Target, a bacterial DUF3224 domain-containing protein: MDLSHPDGTGTVTITGVTIDEAGITYNFEGPIEGYGTAYITQYWRPVDAEKSRGTMEGEARILFDDGTLAASPLRGTFRRDGTSAKLYFTDSVSNGDMNFVSWDVDFIGKNVTVKYFSLNS

Starting design, a 93-residue minibinder: HRRRRRDRRRRRRRRSRRSTRSRRRRARRIIDKLIKIVPIFLKQFNDDDVSPEVLEDVIDMVENVLDAMGINPDEFSRFIDRLEDLARRRKHD

Predicted structure:
Amino acid sequence: MDLSHPDGTGTVTITGVTIDEAGITYNFEGPIEGYGTAYITQYWRPVDAEKSRGTMEGEARILFDDGTLAASPLRGTFRRDGTSAKLYFTDSVSNGDMNFVSWDVDFIGKNVTVKYFSLNS
Amino acid sequence: HRRRRRDRRRRRRRRSRRSTRSRRRRARRIIDKLIKIVPIFLKQFNDDDVSPEVLEDVIDMVENVLDAMGINPDEFSRFIDRLEDLARRRKHD
């Protein structure tokens, strides 16, 4: 898969962080090219003692400019490196789209660079 | 439960052979992409992190796509067997 040519990009920001013993809930929102405004909740569950890598499960709602709403479950894996992380996940959007998604997360700046790659086009 | 089965039969009778062939080609293309992204998911872990539990989680990462495709149980089972074989045979590309 050629990760240098995404089908679309976006930027989301971290809007909330809730920490528990088993993992962290993150909230995100922002515009995604080819979609509208995304509202996203993810739970990151580490598998290691340093809490640097693990799995993610989440949900997205996408509000398009015409007011329609789409929804998707999110499932993926993350790896933290210092103040940043790489997250990969799949989505299966209620509008029929299916994507592989790559996120570069900046925890200090609270910004995420989104790249998505269509699975069904 | 029984209503869902009757509804499936009616839908299959409406679909043409061309529609079935087109659906299979789409499913194969999606499956080929899913096989290529599984190693990407697994590379986020160290080699000794990859347990049966992690494999189930990786299956979940592709399952939301597979369910939306409407893959039949036999195709789903064969795909899962391929993923398990891939994870067992390699730690790196």

The site lies mostly across the target's beta strands. It combines aromatic and nonpolar side chains (Tyr88, Met98, Phe100), small residues (Gly54, Thr55, Gly76, Thr77, Thr90) and arginines (Arg53, Arg75, Arg79), with loop residues such as Met1, Val47 and Leu119 alongside. The binder covers it with two helices and their connecting loop.

All structures and binding effects described here are computed, not measured. Each round alters the working design, the best so far, beginning with the starting sequence.

## Round 1

Problem: What does Phe41Asp/Lys43Met, in the binder's first helix, do?

Solution: Predicted affinity decreases sharply, and the variant cannot be placed reliably on the target. Binder Phe41 normally lies against target Gly76, Thr77, Tyr88, Phe89, Thr90 and Phe100, whereas Lys43 only grazes target Arg79. Putting a charge in place of a well-packed ring is the likelier cause, though neither substitution is tested alone.

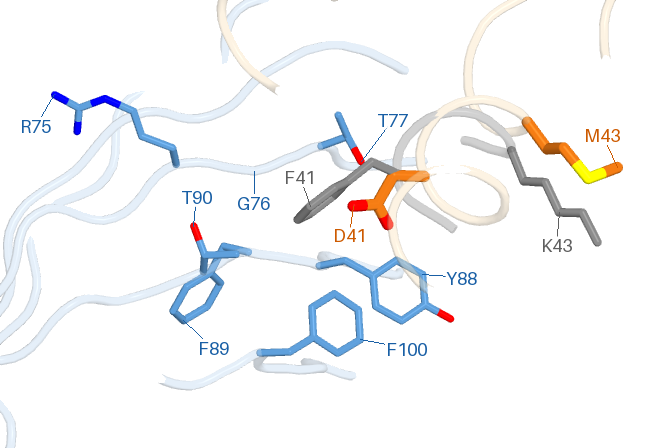
Phe41Asp/Lys43Met overlaid on the earlier pose, with old side chains gray, new ones orange and target residues, including Tyr88 and Phe100, blue. Only one of the repeated predictions is pictured each time, with dashes for its possible hydrogen bonds; the discussion ignores those that don't recur across predictions.

## Round 2

Problem: How does Ile30Val/Gln44Phe, also in the first helix, fare?

Solution: It is expected to be a much weaker binder. Binder Gln44 hydrogen-bonds to the backbone of target Thr77 and Lys86. Phenylalanine packs broadly there, but its ring cannot make those bonds, which may explain the loss. Binder Val30 keeps contact with target Asn120 and adds Leu119.

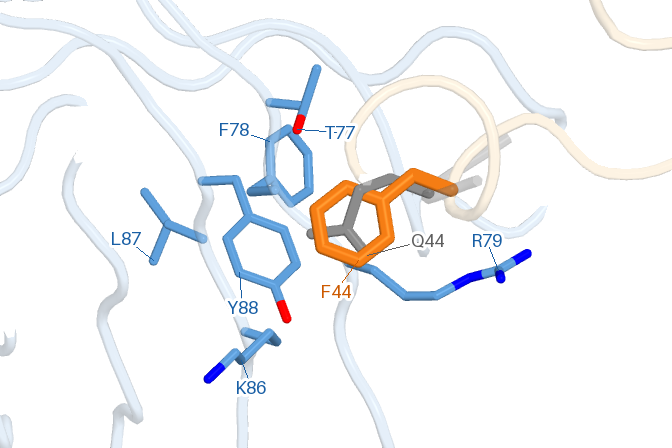
Gln44Phe beside target Thr77, Arg79, Lys86 and Tyr88.

## Round 3

Problem: What follows from Gln44Trp/Met61Gln, one substitution in each helix?

Solution: The pair is computed to be highly unfavorable, and no dependable pose emerges. Tryptophan probably cannot reproduce glutamine's bonds to the target backbone. Meanwhile, binder Met61, which covers target Thr55, Arg75, Gly76 and Thr77, gives way to a polar side chain that is costlier to bury.

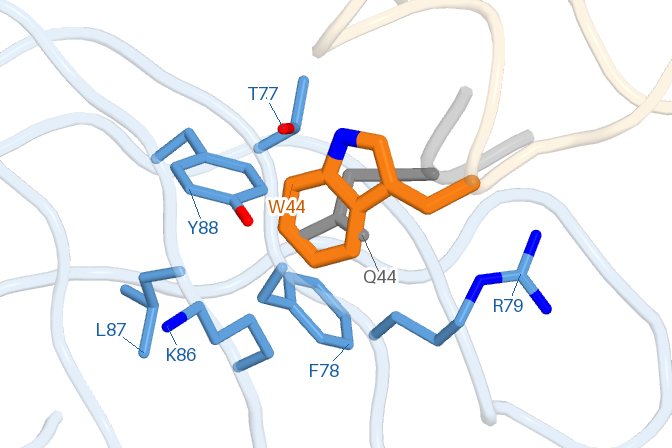
Gln44Trp with target Thr77, Phe78, Arg79 and Tyr88.

## Round 4

Problem: Does Ile30Leu/Lys33Phe, in the first helix, help or hurt?

Solution: The variant is predicted to bind far more weakly. Binder Phe33 retains lysine's packing against target Met1 and Leu119 but loses its hydrogen bond to the backbone of target Ser118. Binder residue 30 also shifts from target Asn120 to Leu119. Either change could contribute.

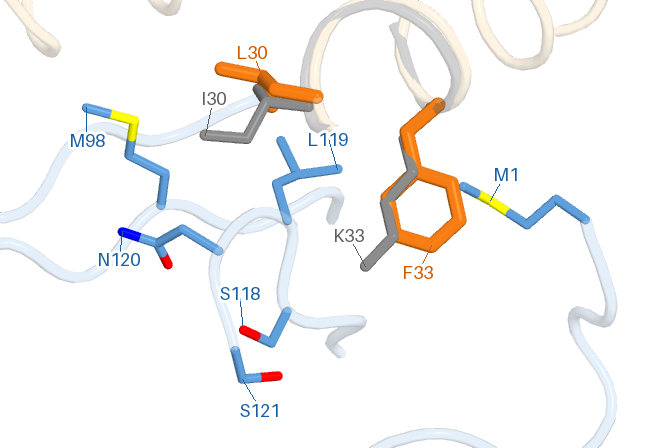
Ile30Leu/Lys33Phe near target Met1, Ser118, Leu119 and Asn120.

## Round 5

Problem: What happens with Gln44Tyr/Asp49Tyr, in the first helix and loop?

Solution: Predicted affinity decreases greatly, leaving the binding geometry uncertain. Neutral tyrosine cannot replace the salt bridge from binder Asp49 to target Arg53, and a ring at binder position 44 again seems a poor stand-in for an amide.

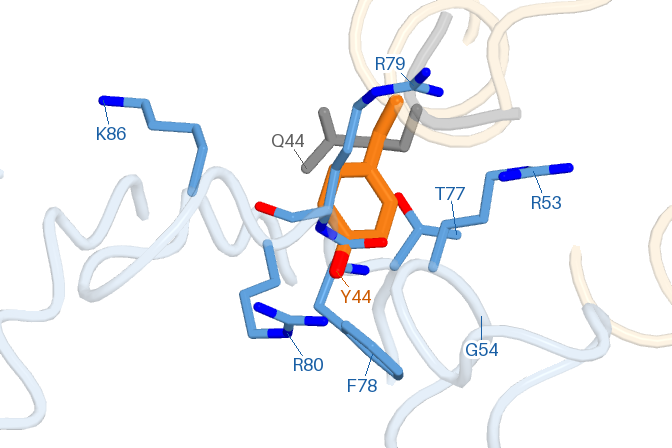
Gln44Tyr superimposed on the earlier pose, near target Thr77, Arg79 and Lys86.

## Round 6

Problem: How does adding charges through Ile40Glu/Asn46Lys affect the design?

Solution: It is expected to be a far weaker binder. In the first helix, Ile40 rests against target Tyr88 and Phe100, whereas glutamate meets only target Leu3. In the loop, Lys46 loses asparagine's hydrogen bond to target Arg79 and its packing on target Arg53. An acid plausibly suits the aromatic patch poorly, as does a positive charge beside arginines.

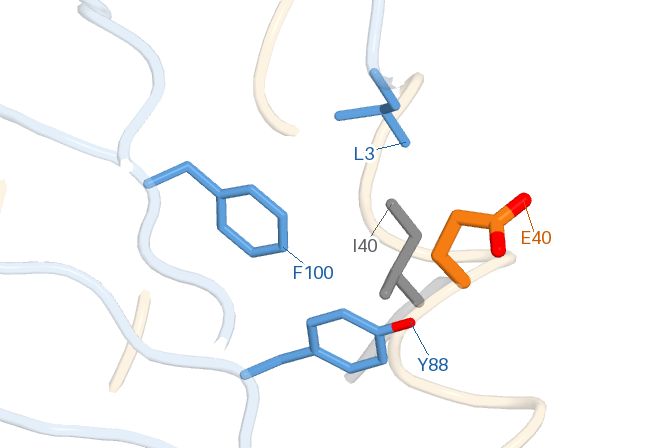
Ile40Glu with target Leu3, Tyr88 and Phe100.

## Round 7

Problem: What is the effect of Phe45Val/Asp57Glu, in the loop and second helix?

Solution: The variant is predicted to bind more weakly. Binder Val45 still meets target Gly54 and Thr77, and its backbone bonds to target Arg53, but it no longer reaches target Val47. Binder Glu57 preserves the contact with target Thr55, so the missing ring is the more visible explanation.

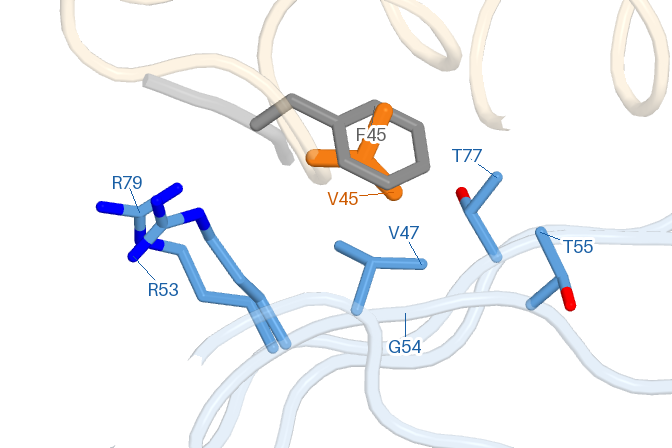
Phe45Val among target Val47, Arg53, Gly54 and Thr77.

## Round 8

Problem: What does Gln44Glu/Phe45Ile do where the first helix meets the loop?

Solution: It is computed to be strongly unfavorable. The pose shifts, with both new side chains lying against target Tyr88 and binder Ile40 losing its aromatic partners. Glutamate resembles glutamine in shape but lacks its hydrogen-bond donor, which may be why the bonds to the target backbone disappear.

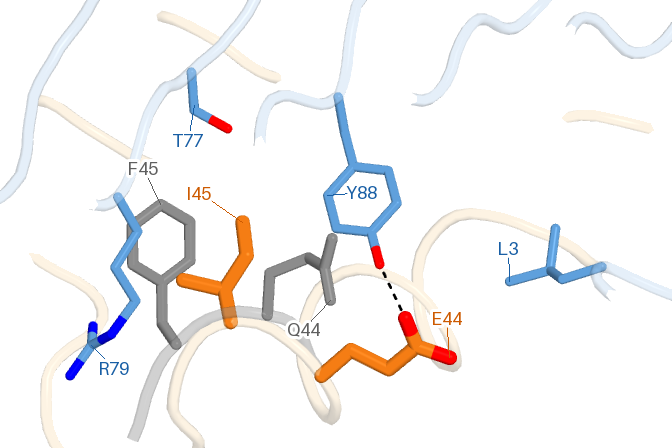
Gln44Glu/Phe45Ile near target Thr77, Arg79 and Tyr88, with the old binder overlaid on the new pose.

## Round 9

Problem: How does Asp49Glu/Leu55Ser, in the loop and second helix, fare?

Solution: Predicted affinity increases, and this becomes the working design. Binder Glu49 keeps the salt bridge to target Arg53, despite approaching the like charge of target Asp48, and binder Phe45 gains contact with that arginine. The longer acid may seat the loop better. Binder position 55 has no consistent target contact before or after, but an indirect contribution remains possible.

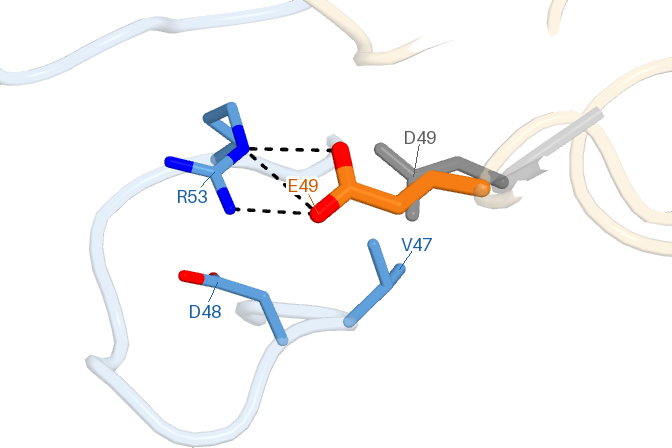
Asp49Glu beside target Val47, Asp48 and Arg53.

## Round 10

Problem: What follows from Asp57Gly/Met69Leu in the second helix?

Solution: The variant is predicted to bind much more weakly. Binder Gly57 hardly reaches target Thr55, and binder Met61 loses that contact too, while Leu69 still meets target Met98. Glycine removes a side chain and tends to loosen helices, either of which could matter.

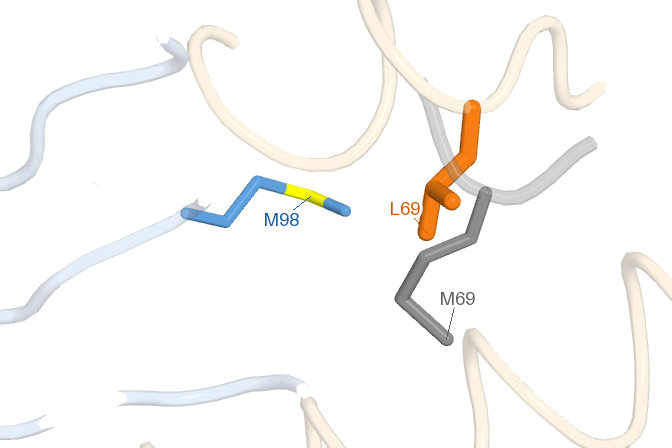
Met69Leu next to target Met98.

## Round 11

Problem: Does Lys43Arg/Gln44Lys, late in the first helix, help or hurt?

Solution: Predicted affinity decreases steeply, and the complex cannot be modelled with confidence. Lysine replaces the hydrogen-bonding amide of binder Gln44 with a positive charge near target Arg79. That seems more disruptive than exchanging one basic residue for another at peripheral binder position 43.

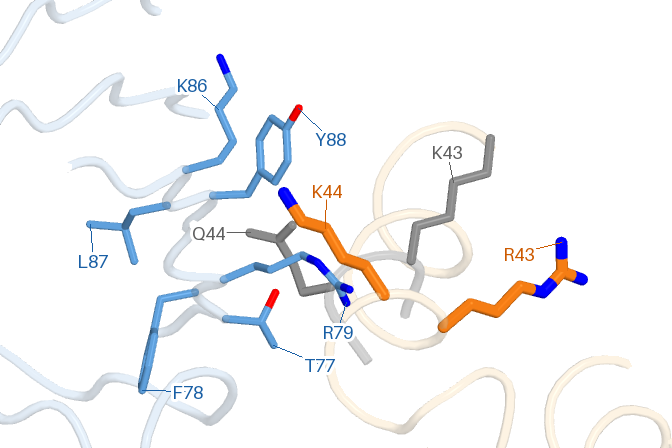
Lys43Arg/Gln44Lys laid over the earlier pose, near target Thr77, Arg79 and Lys86.

## Round 12

Problem: What happens when Phe41Gln/Phe45Leu replaces rings in the first helix and loop?

Solution: The pair is computed to be very unfavorable. Binder Gln41 hydrogen-bonds to target Thr77 and the Tyr88 backbone but gives up most of the ring's packing. Binder Leu45 loses target Val47. The new polar contacts apparently cannot repay the lost nonpolar coverage.

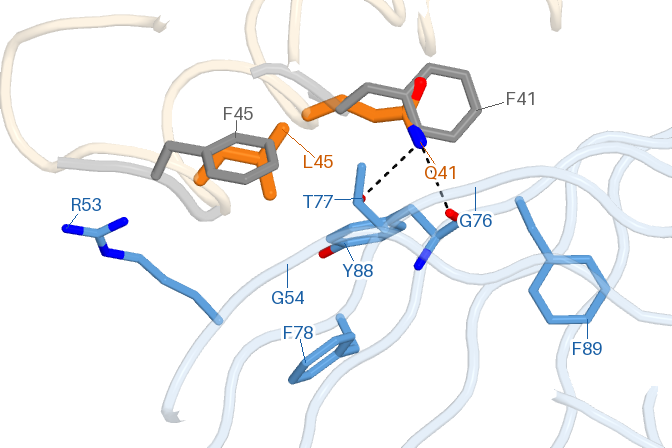
Phe41Gln/Phe45Leu with target Arg53, Gly54, Thr77 and Tyr88.

## Round 13

Problem: What is the effect of Ile37Leu/Asn46Ala, in the first helix and loop?

Solution: The result is expected to be a much weaker binder. Binder Leu37 touches target Met1 and Phe100, just as isoleucine does. Binder Ala46, however, lacks the amide that hydrogen-bonds to target Arg79, a link that may help position the loop.

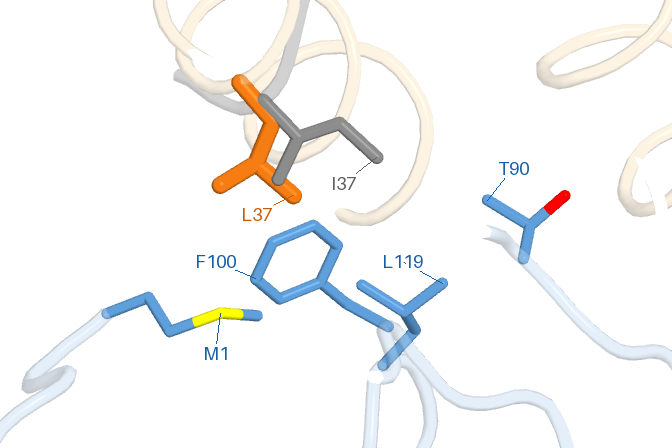
Ile37Leu near target Met1, Thr90, Phe100 and Leu119.

## Round 14

Problem: How does Arg11Ser/Ile37Leu, both in the first helix, fare?

Solution: It is predicted to bind more tightly and becomes the working design. Binder Leu37 keeps the same partners, and position 11 makes no lasting target contact in either form. Elsewhere, binder Lys33 gains a hydrogen bond to the backbone of target Leu119, and binder Asn64 bonds to target Ser92. The contacts do not reveal which substitution helps. Since Leu37 is accommodated here, Asn46Ala is the likelier cause of the previous round's loss.

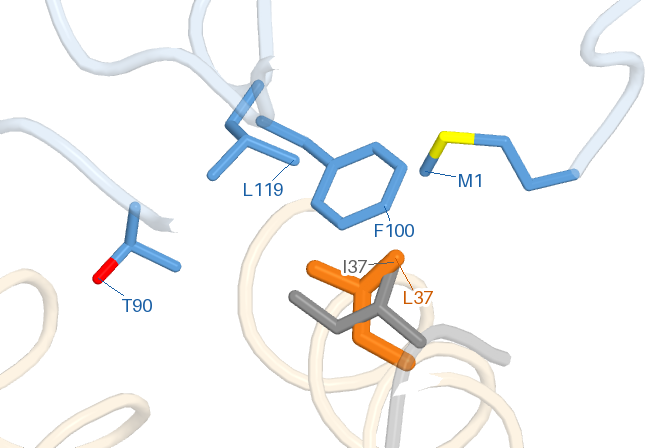
Ile37Leu with target Met1, Thr90, Phe100 and Leu119.

## Round 15

Problem: What does Arg26Trp/Ile40Leu do in the first helix?

Solution: Predicted affinity decreases markedly. Binder Trp26 gains packing on target Met98, and Leu40 reaches target Phe100 as well as Tyr88. Yet binder Phe41 and Gln44 both lose hydrogen bonds to target Thr77, suggesting that the added packing pulls the helix from its seat.

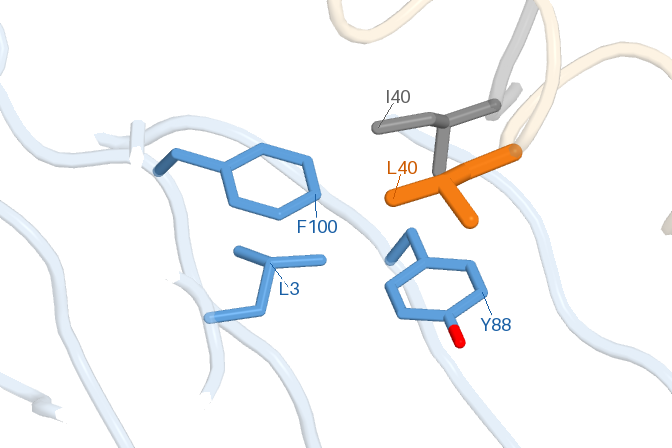
Ile40Leu beside target Leu3, Tyr88 and Phe100.

## Round 16

Problem: What follows from Arg10Leu/Val54Ile, one substitution in each helix?

Solution: The variant is predicted to bind far more weakly. Binder Ile54 rests against target Val47, which valine only brushes, and binder position 10 has no stable target contact either way. These contacts do not explain the loss.

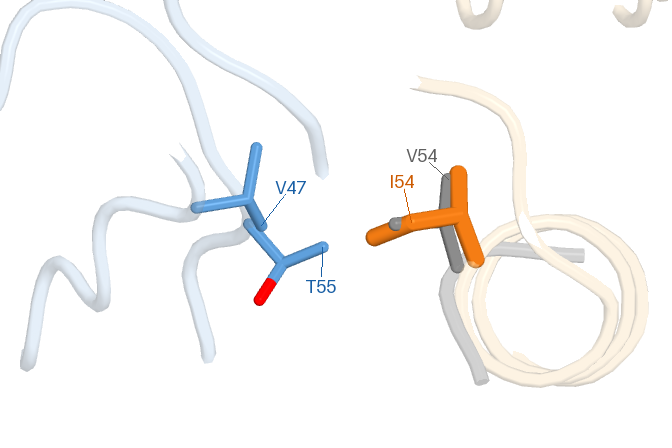
Val54Ile near target Val47 and Thr55.

## The final design

The best design comes from round 14. It carries Arg11Ser/Ile37Leu/Asp49Glu/Leu55Ser and is predicted to bind far more tightly than the start, with a confidently modelled interface.

Final sequence: HRRRRRDRRRSRRRRSRRSTRSRRRRARRIIDKLIKLVPIFLKQFNDDEVSPEVSEDVIDMVENVLDAMGINPDEFSRFIDRLEDLARRRKHD

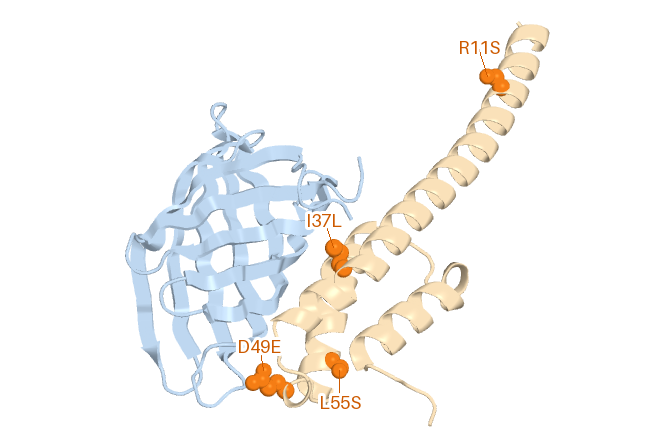
The final complex, with the target pale blue, the binder pale orange and side chains that differ from the start as orange spheres.

## What this target wants

The predictions favor a nonpolar center held by specific polar contacts, although paired substitutions make each position's role an inference. Binder Phe41 and Phe45 supply rings that cover the target's strands, supported by aliphatic Leu37 and Ile40 and flexible Met61. Binder Gln44 offers an amide to the backbone of target Thr77 and Lys86, and every variant with an aromatic or charged replacement is computed to be much worse.

Around that center, the predictions favor binder Lys33 bonding to the backbone of target Ser118 and Leu119, asparagine at binder position 46 near target Arg79, and an acid at binder position 49 paired with target Arg53. Binder Asn64 and Val65 add hydrogen bonds and packing, respectively, around target Thr90, though neither is varied.

The predictions argue against polar or smaller replacements for the central rings, new positive charges near target Arg79, glycine at binder position 57, and extra packing that costs the hydrogen bonds to target Thr77.